Design review of a minibinder against a Veillonella head-tail connector protein

The starting design was an 87-residue minibinder that lay against a largely helical face of a head-tail connector protein from Veillonella. The target sequence may represent just one domain of that protein.

Target sequence: MTIDEAKLYLRIDTDEEDSEIQQLINASISYIESTTGKKYNDSYPLMDQLSLLLVTHWYTNRNLANKSSMIGEYPHSITDMLITIKYNSNYEEV

Starting design: PPDRKLSRKELDAILERLVESIKKELPPEKAKKIIALLKEAIKKAKTYEDVLAAIVKTGLKNFRDPDETINFLQKYIRILKEALAAQ

Predicted starting complex, target first:
Amino acid sequence: MTIDEAKLYLRIDTDEEDSEIQQLINASISYIESTTGKKYNDSYPLMDQLSLLLVTHWYTNRNLANKSSMIGEYPHSITDMLITIKYNSNYEEV
Amino acid sequence: PPDRKLSRKELDAILERLVESIKKELPPEKAKKIIALLKEAIKKAKTYEDVLAAIVKTGLKNFRDPDETINFLQKYIRILKEALAAQ
């Protein structure tokens, strides 16, 4: 998933947050690999989609963390995608 | 296993459950568009993961609000899982 794809989905039309968004993209890749044990590859639709959903979730909720307690649970849809990736034996192991 | 192949009967049953719920819960014009996309994607699907990816892609394509996208995904991934458990 590219920064331009992330910005398009989030409806961000400036470059002012590019460093933060790229850090979220990088964090999403690390999170997927550490949680599933699978090597990230954005040619797999589910991994590309999951990276975008994670970035979206973190970006949308970052202002809540600045003003209230952060919710520690992911939506079930994200958890279901992680489990699906973790148990797909066709994906390369980290 | 997520790469497990699904029979055409299983895929048809999943699609029927998805269509039924979408018609009930979404406005008619949006429901028609989403149903058409899911029918096309599930026609080509072979595995659980293919259907899951089809649902996620449809949600990302048809909802611009991230909260609406997440709500769509949570509901219809649950229906997918329930449809398979009923078989």

All structures and outcomes were computed by a structure prediction model, and nothing was measured in a laboratory.

The binder's third and fourth helices supplied most of the interface. On the third, Glu49 hydrogen-bonded to the target's Asn88 and Tyr91, while Leu52, Val56 and Leu60 covered a mostly nonpolar stretch including the target's Leu46, Met81 and Leu53. The fourth ran from Pro66, beside the target's Thr56, to Lys81, which formed a salt bridge with the target's Asp80. Each variant was made from the best design so far, called the parent, and compared with it.

With phenylalanine in place of Leu52 and methionine in place of Ile77, predicted affinity fell. The ring kept the target's Leu46 but exchanged Thr84 for Asp80 and Met81, while the methionine moved from the target's Asp80 to Met81. Both new side chains thus converged on one residue, possibly crowding it, and the starting design remained the parent.

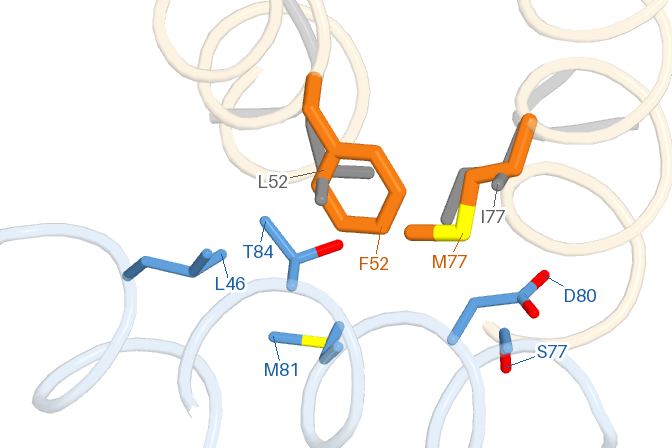
Phenylalanine in place of Leu52 and methionine in place of Ile77 near the target's Leu46, Asp80 and Met81, with old side chains gray, new ones orange and target residues blue. Only one of the repeated predictions is pictured each time, with dashes for its possible hydrogen bonds; some don't hold up in repeat predictions, and the text doesn't count them.

Asparagine in place of Asp3, together with tyrosine in place of Pro66, was predicted to improve binding greatly. Position 3 gave up its hydrogen bond to the target's Asn90 and only grazed Asn88. Where proline had met only the target's Thr56, tyrosine also lay against His57 and hydrogen-bonded to it. The ring's longer reach seemed the likelier source of the gain, though neither mutation was tested alone. Both were carried forward.

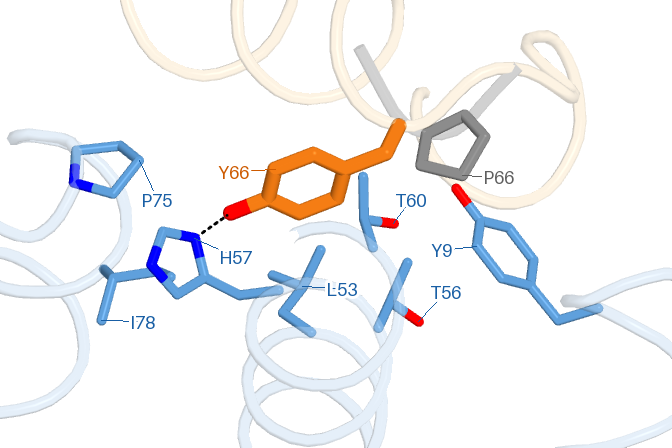
Tyrosine in place of Pro66, with the target's Thr56, His57 and Thr60.

Isoleucine in place of Val56 and phenylalanine in place of Leu73 lowered predicted affinity sharply. Position 56 still touched the target's Gln49 and Met81, and position 73 its Leu53 and Ser77, while the binder's Ile77 lost the target's Asp80. Extra bulk without new partners suggested that at least one site was already full, and the pair was dropped.

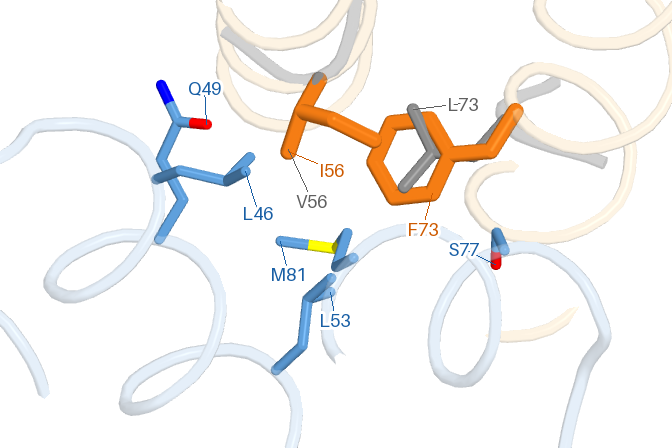
Isoleucine in place of Val56 and phenylalanine in place of Leu73, with the target's Gln49, Leu53, Ser77 and Met81.

Predicted affinity was essentially unchanged with isoleucine in place of Leu60. The isomer met the same target residues, Tyr9, Gln49, Leu52 and Leu53, although the binder's Leu73 slipped off the target's Leu53. The site apparently accepted either branching pattern, and the parent kept leucine.

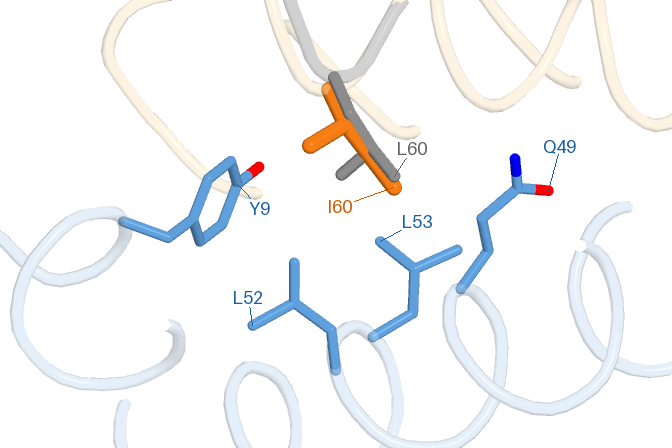
Isoleucine in place of Leu60, among the target's Tyr9, Gln49, Leu52 and Leu53.

A variant with serine in place of Ala53 and arginine in place of Ile70 had lower predicted affinity. Serine kept the backbone hydrogen bond to the target's Gln49 and added another, while arginine, like isoleucine, rested on the target's Pro75. The contacts offered no clear explanation, though a charge beside that nonpolar ring may have been costly. Neither mutation was retained.

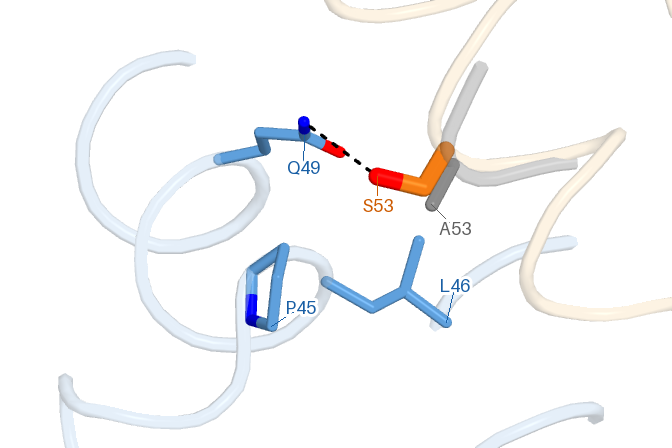
Serine in place of Ala53, with the target's Pro45, Leu46 and Gln49.

Aspartate in place of Gln74 raised predicted affinity. Glutamine had simply leaned on the target's Ser77, whereas aspartate hydrogen-bonded to both its side chain and its backbone. That serine lies near the start of a helix, where exposed backbone NH groups welcome a short acceptor, which probably explained the gain. The binder's Phe63 also picked up a backbone hydrogen bond to the target's Tyr9. This variant became the parent.

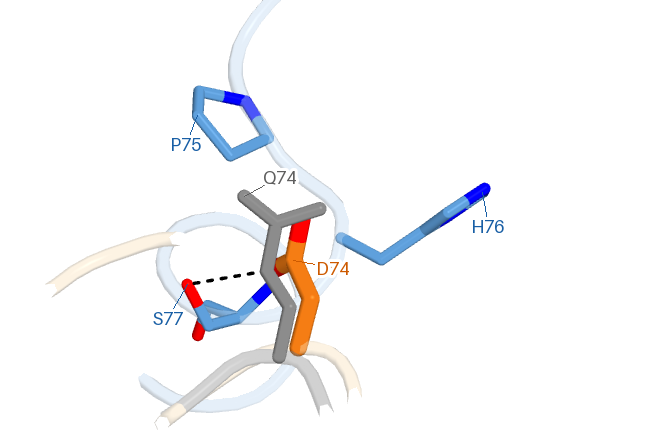
Aspartate in place of Gln74, beside the target's Pro75, His76 and Ser77.

Methionine in place of Leu52 and phenylalanine in place of Tyr66 left predicted affinity about level. Methionine kept the target's Leu46 and Thr84 and added Asp80 and Met81. Phenylalanine lost the hydrogen bond to the target's His57 but stayed against it and Thr56, and reached Leu53. Unless the mutations offset each other, the ring mattered more than its hydroxyl. The parent stood.

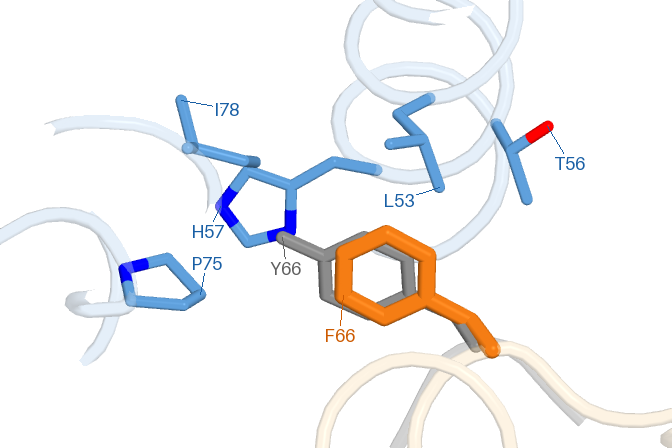
Phenylalanine in place of Tyr66, with the target's Leu53, Thr56 and His57.

With methionine in place of Pro2, predicted affinity hardly moved. The side chain kept the target's Thr84 and traded Tyr87 and Asn88 for Ile83. This loop position seemed able to use either patch, and proline stayed.

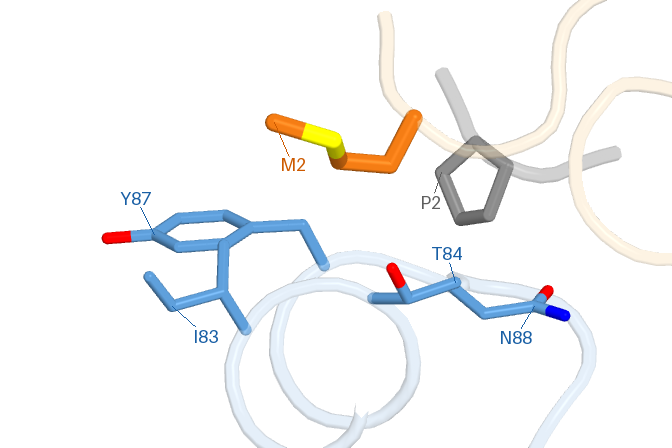
Methionine in place of Pro2, near the target's Ile83, Thr84, Tyr87 and Asn88.

Predicted affinity increased with asparagine in place of Lys57 and phenylalanine in place of Ile70. Position 57 only brushed the target's Gln49 before and after. Phenylalanine kept isoleucine's contacts with the target's Pro75 and Ile78 and extended to Leu53, while the binder's Tyr66 shifted from the target's Thr56 toward Thr60. Fuller coverage of a nonpolar patch was a plausible cause, although the pair was not separated. Both mutations entered the parent.

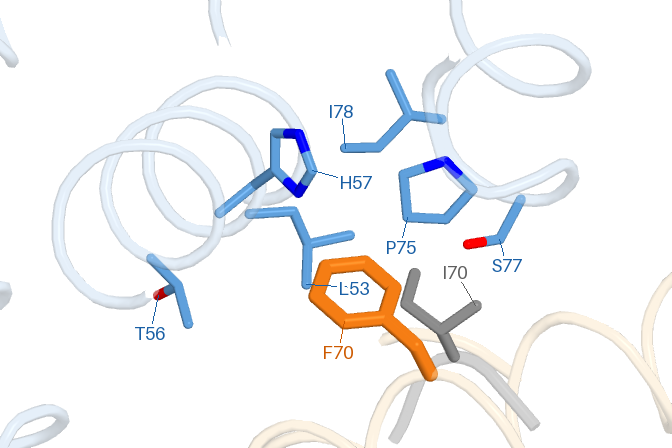
Phenylalanine in place of Ile70, with the target's Leu53, Pro75 and Ile78.

Glutamine in place of Arg64, combined with tyrosine in place of Leu73, was predicted to impair binding severely. Glutamine replaced a like-charge encounter with the target's Arg11 by a hydrogen bond, which looked favorable, but lost contact with Tyr9. Tyrosine met the same target residues as leucine, and the binder's Ala53 lost its backbone bond to the target's Gln49. A ring at position 73 had now accompanied two large losses, making it the stronger suspect. The variant was discarded.

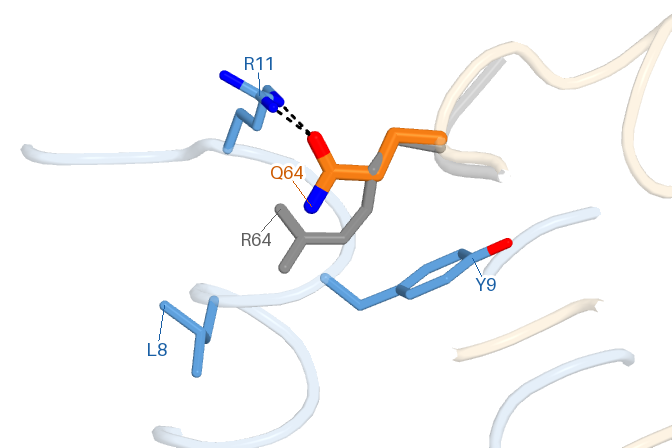
Glutamine in place of Arg64, beside the target's Leu8, Tyr9 and Arg11.

Alanine in place of Pro2 and leucine in place of Val56 brought a steep fall in predicted affinity. Both kept their predecessors' partners, so the contacts did not account for it. Position 56 had again been enlarged in a much weaker-ranked variant, hinting at limited room between the target's Gln49 and Met81, though losing proline's rigidity could also have mattered. The parent was unchanged.

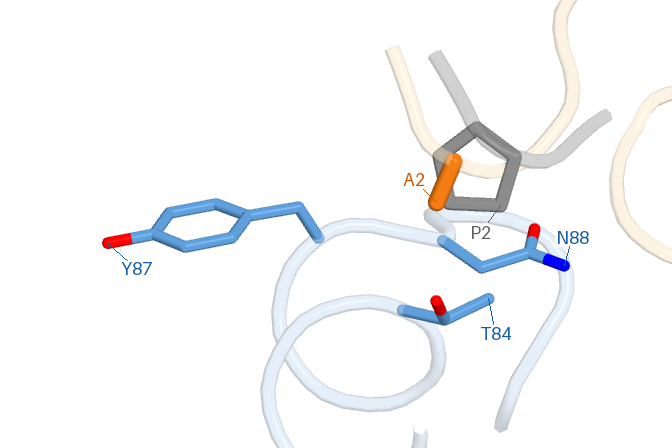
Alanine in place of Pro2, with the target's Thr84, Tyr87 and Asn88.

Tyrosine in place of Phe63 and asparagine in place of Asp74 made little difference to predicted affinity. Position 63 bonded to the target's Tyr9 through the backbone either way. Asparagine lost contact with the target's His76 but preserved both hydrogen bonds to Ser77, suggesting that a short acceptor mattered more there than negative charge. Neither was adopted.

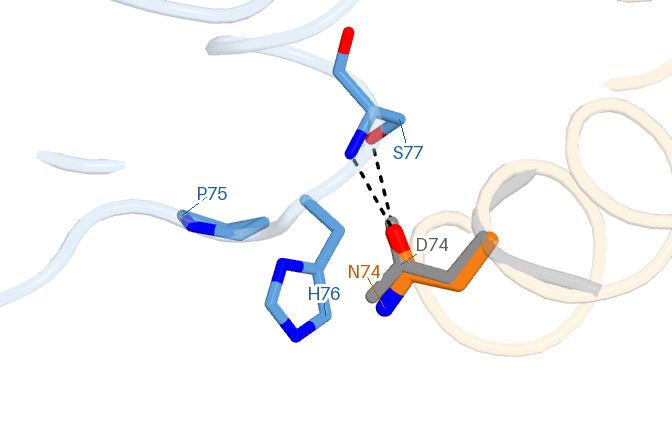
Asparagine in place of Asp74, beside the target's Pro75, His76 and Ser77.

With tyrosine in place of Leu60 and glutamine in place of Tyr66, predicted affinity was far lower. The new tyrosine lost the target's Leu53. Glutamine touched only the target's Thr56, giving up the old ring's packing against His57 and Thr60 and its hydrogen bonds to His57 and Asn61. Two well-connected sites had been disturbed at once, so either could have been responsible, and both mutations were dropped.

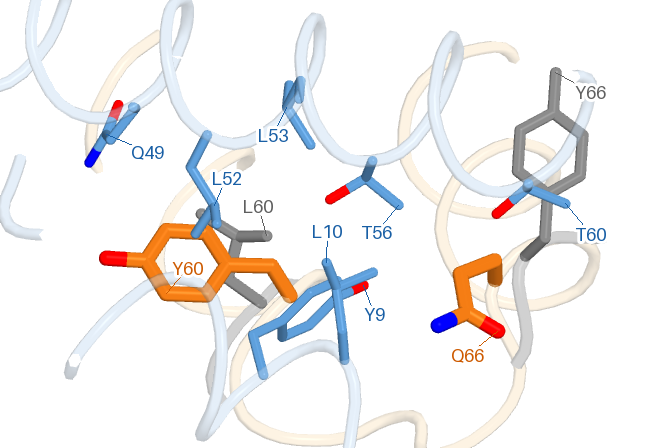
Tyrosine in place of Leu60 and glutamine in place of Tyr66, with the target's Tyr9, Leu53, Thr56 and Thr60.

Phenylalanine in place of Thr69 decreased predicted affinity. It exchanged a hydrogen bond to the target's Tyr9 for contact with Leu53, while the binder's Leu60 lost the target's Gln49 and Arg64 lost Tyr9. The ring may have displaced its neighbors, and threonine was kept.

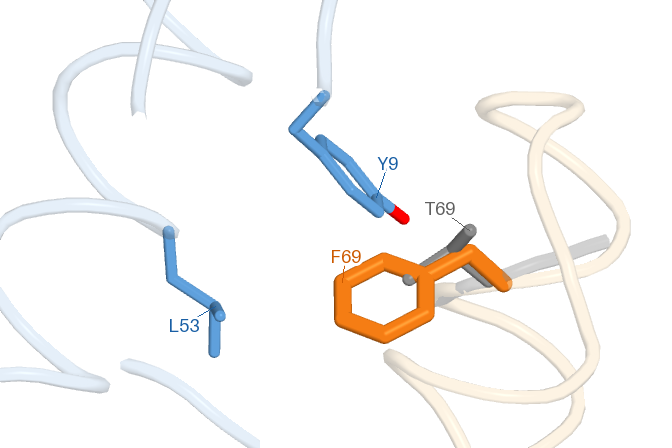
Phenylalanine in place of Thr69, with the target's Tyr9 and Leu53.

Arginine in place of Glu49 caused a large drop in predicted affinity. Glutamate had lain against the target's Leu46, Thr84 and Tyr91 and hydrogen-bonded to Asn88 and Tyr91. Arginine held no stable contact, and the binder shifted on the target. A longer, positive hydrogen-bond donor apparently could not replace this acceptor as an anchor, so the parent retained glutamate.

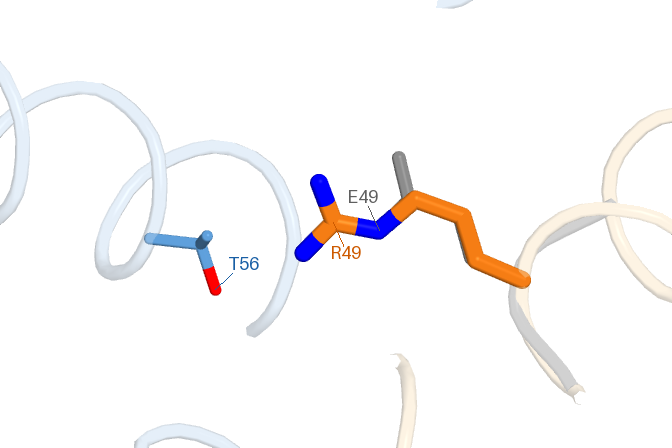
Arginine in place of Glu49, with the old binder laid onto the new pose and the target's Thr56 drawn.

Predicted affinity fell with arginine in place of Phe70. Of the ring's three target partners only Pro75 remained, with Leu53 and Ile78 lost. Together with the earlier arginine at this position, the result pointed to a preference for a nonpolar side chain, and phenylalanine stayed.

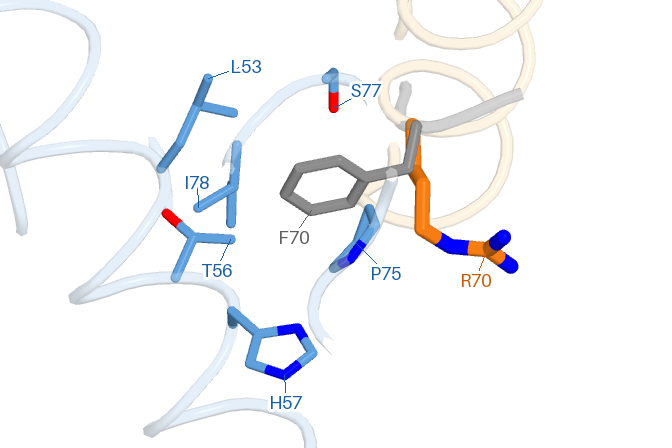
Arginine in place of Phe70, with the target's Leu53, Pro75 and Ile78.

Tyrosine in place of Ala53 and isoleucine in place of Thr69 gave about the same predicted affinity as the parent. Tyrosine kept the backbone bond to the target's Gln49 and added packing against it and Pro45. Isoleucine lost the hydrogen bond to the target's Tyr9 and only skimmed it and Leu53. Either the effects cancelled, or that bond was dispensable and bulk had been phenylalanine's problem at position 69. The parent was kept.

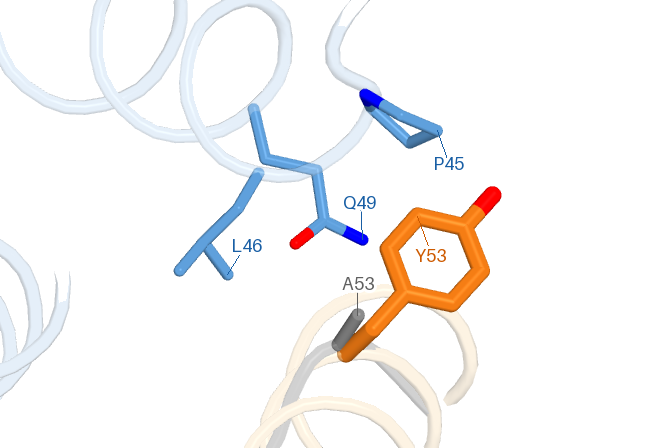
Tyrosine in place of Ala53, with the target's Pro45, Leu46 and Gln49.

The best design overall carried Asn3, Asn57, Tyr66, Phe70 and Asp74. Its interface was modelled with confidence, and its predicted affinity was far higher than that of the starting design.

Final design: PPNRKLSRKELDAILERLVESIKKELPPEKAKKIIALLKEAIKKAKTYEDVLAAIVNTGLKNFRDYDETFNFLDKYIRILKEALAAQ

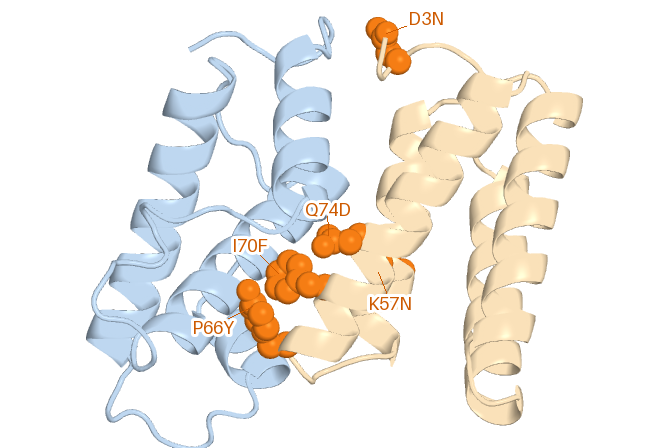
The whole final complex, with the target pale blue, the binder pale orange and the side chains that differ from the start as orange spheres.

Against this target, the predictions favored a nonpolar center held between polar anchors. One anchor was the binder's Glu49, facing the target's Asn88 and Tyr91, and the other a short acceptor at position 74, aspartate or probably asparagine, facing the target's Ser77. They also favored an aromatic ring at position 66 against the target's His57, and phenylalanine at 70 over the target's Leu53, Pro75 and Ile78. Leucine or isoleucine suited position 60, and leucine or perhaps methionine suited 52.

The predictions argued against arginine at binder positions 49 and 70 and phenylalanine at 69. On the weaker evidence of paired mutations, they also discouraged enlarging Val56, placing rings at 52, 60 or 73, and removing the ring at 66. Added bulk appeared most useful where it reached uncovered target surface, and costly where an aliphatic side chain already filled the space.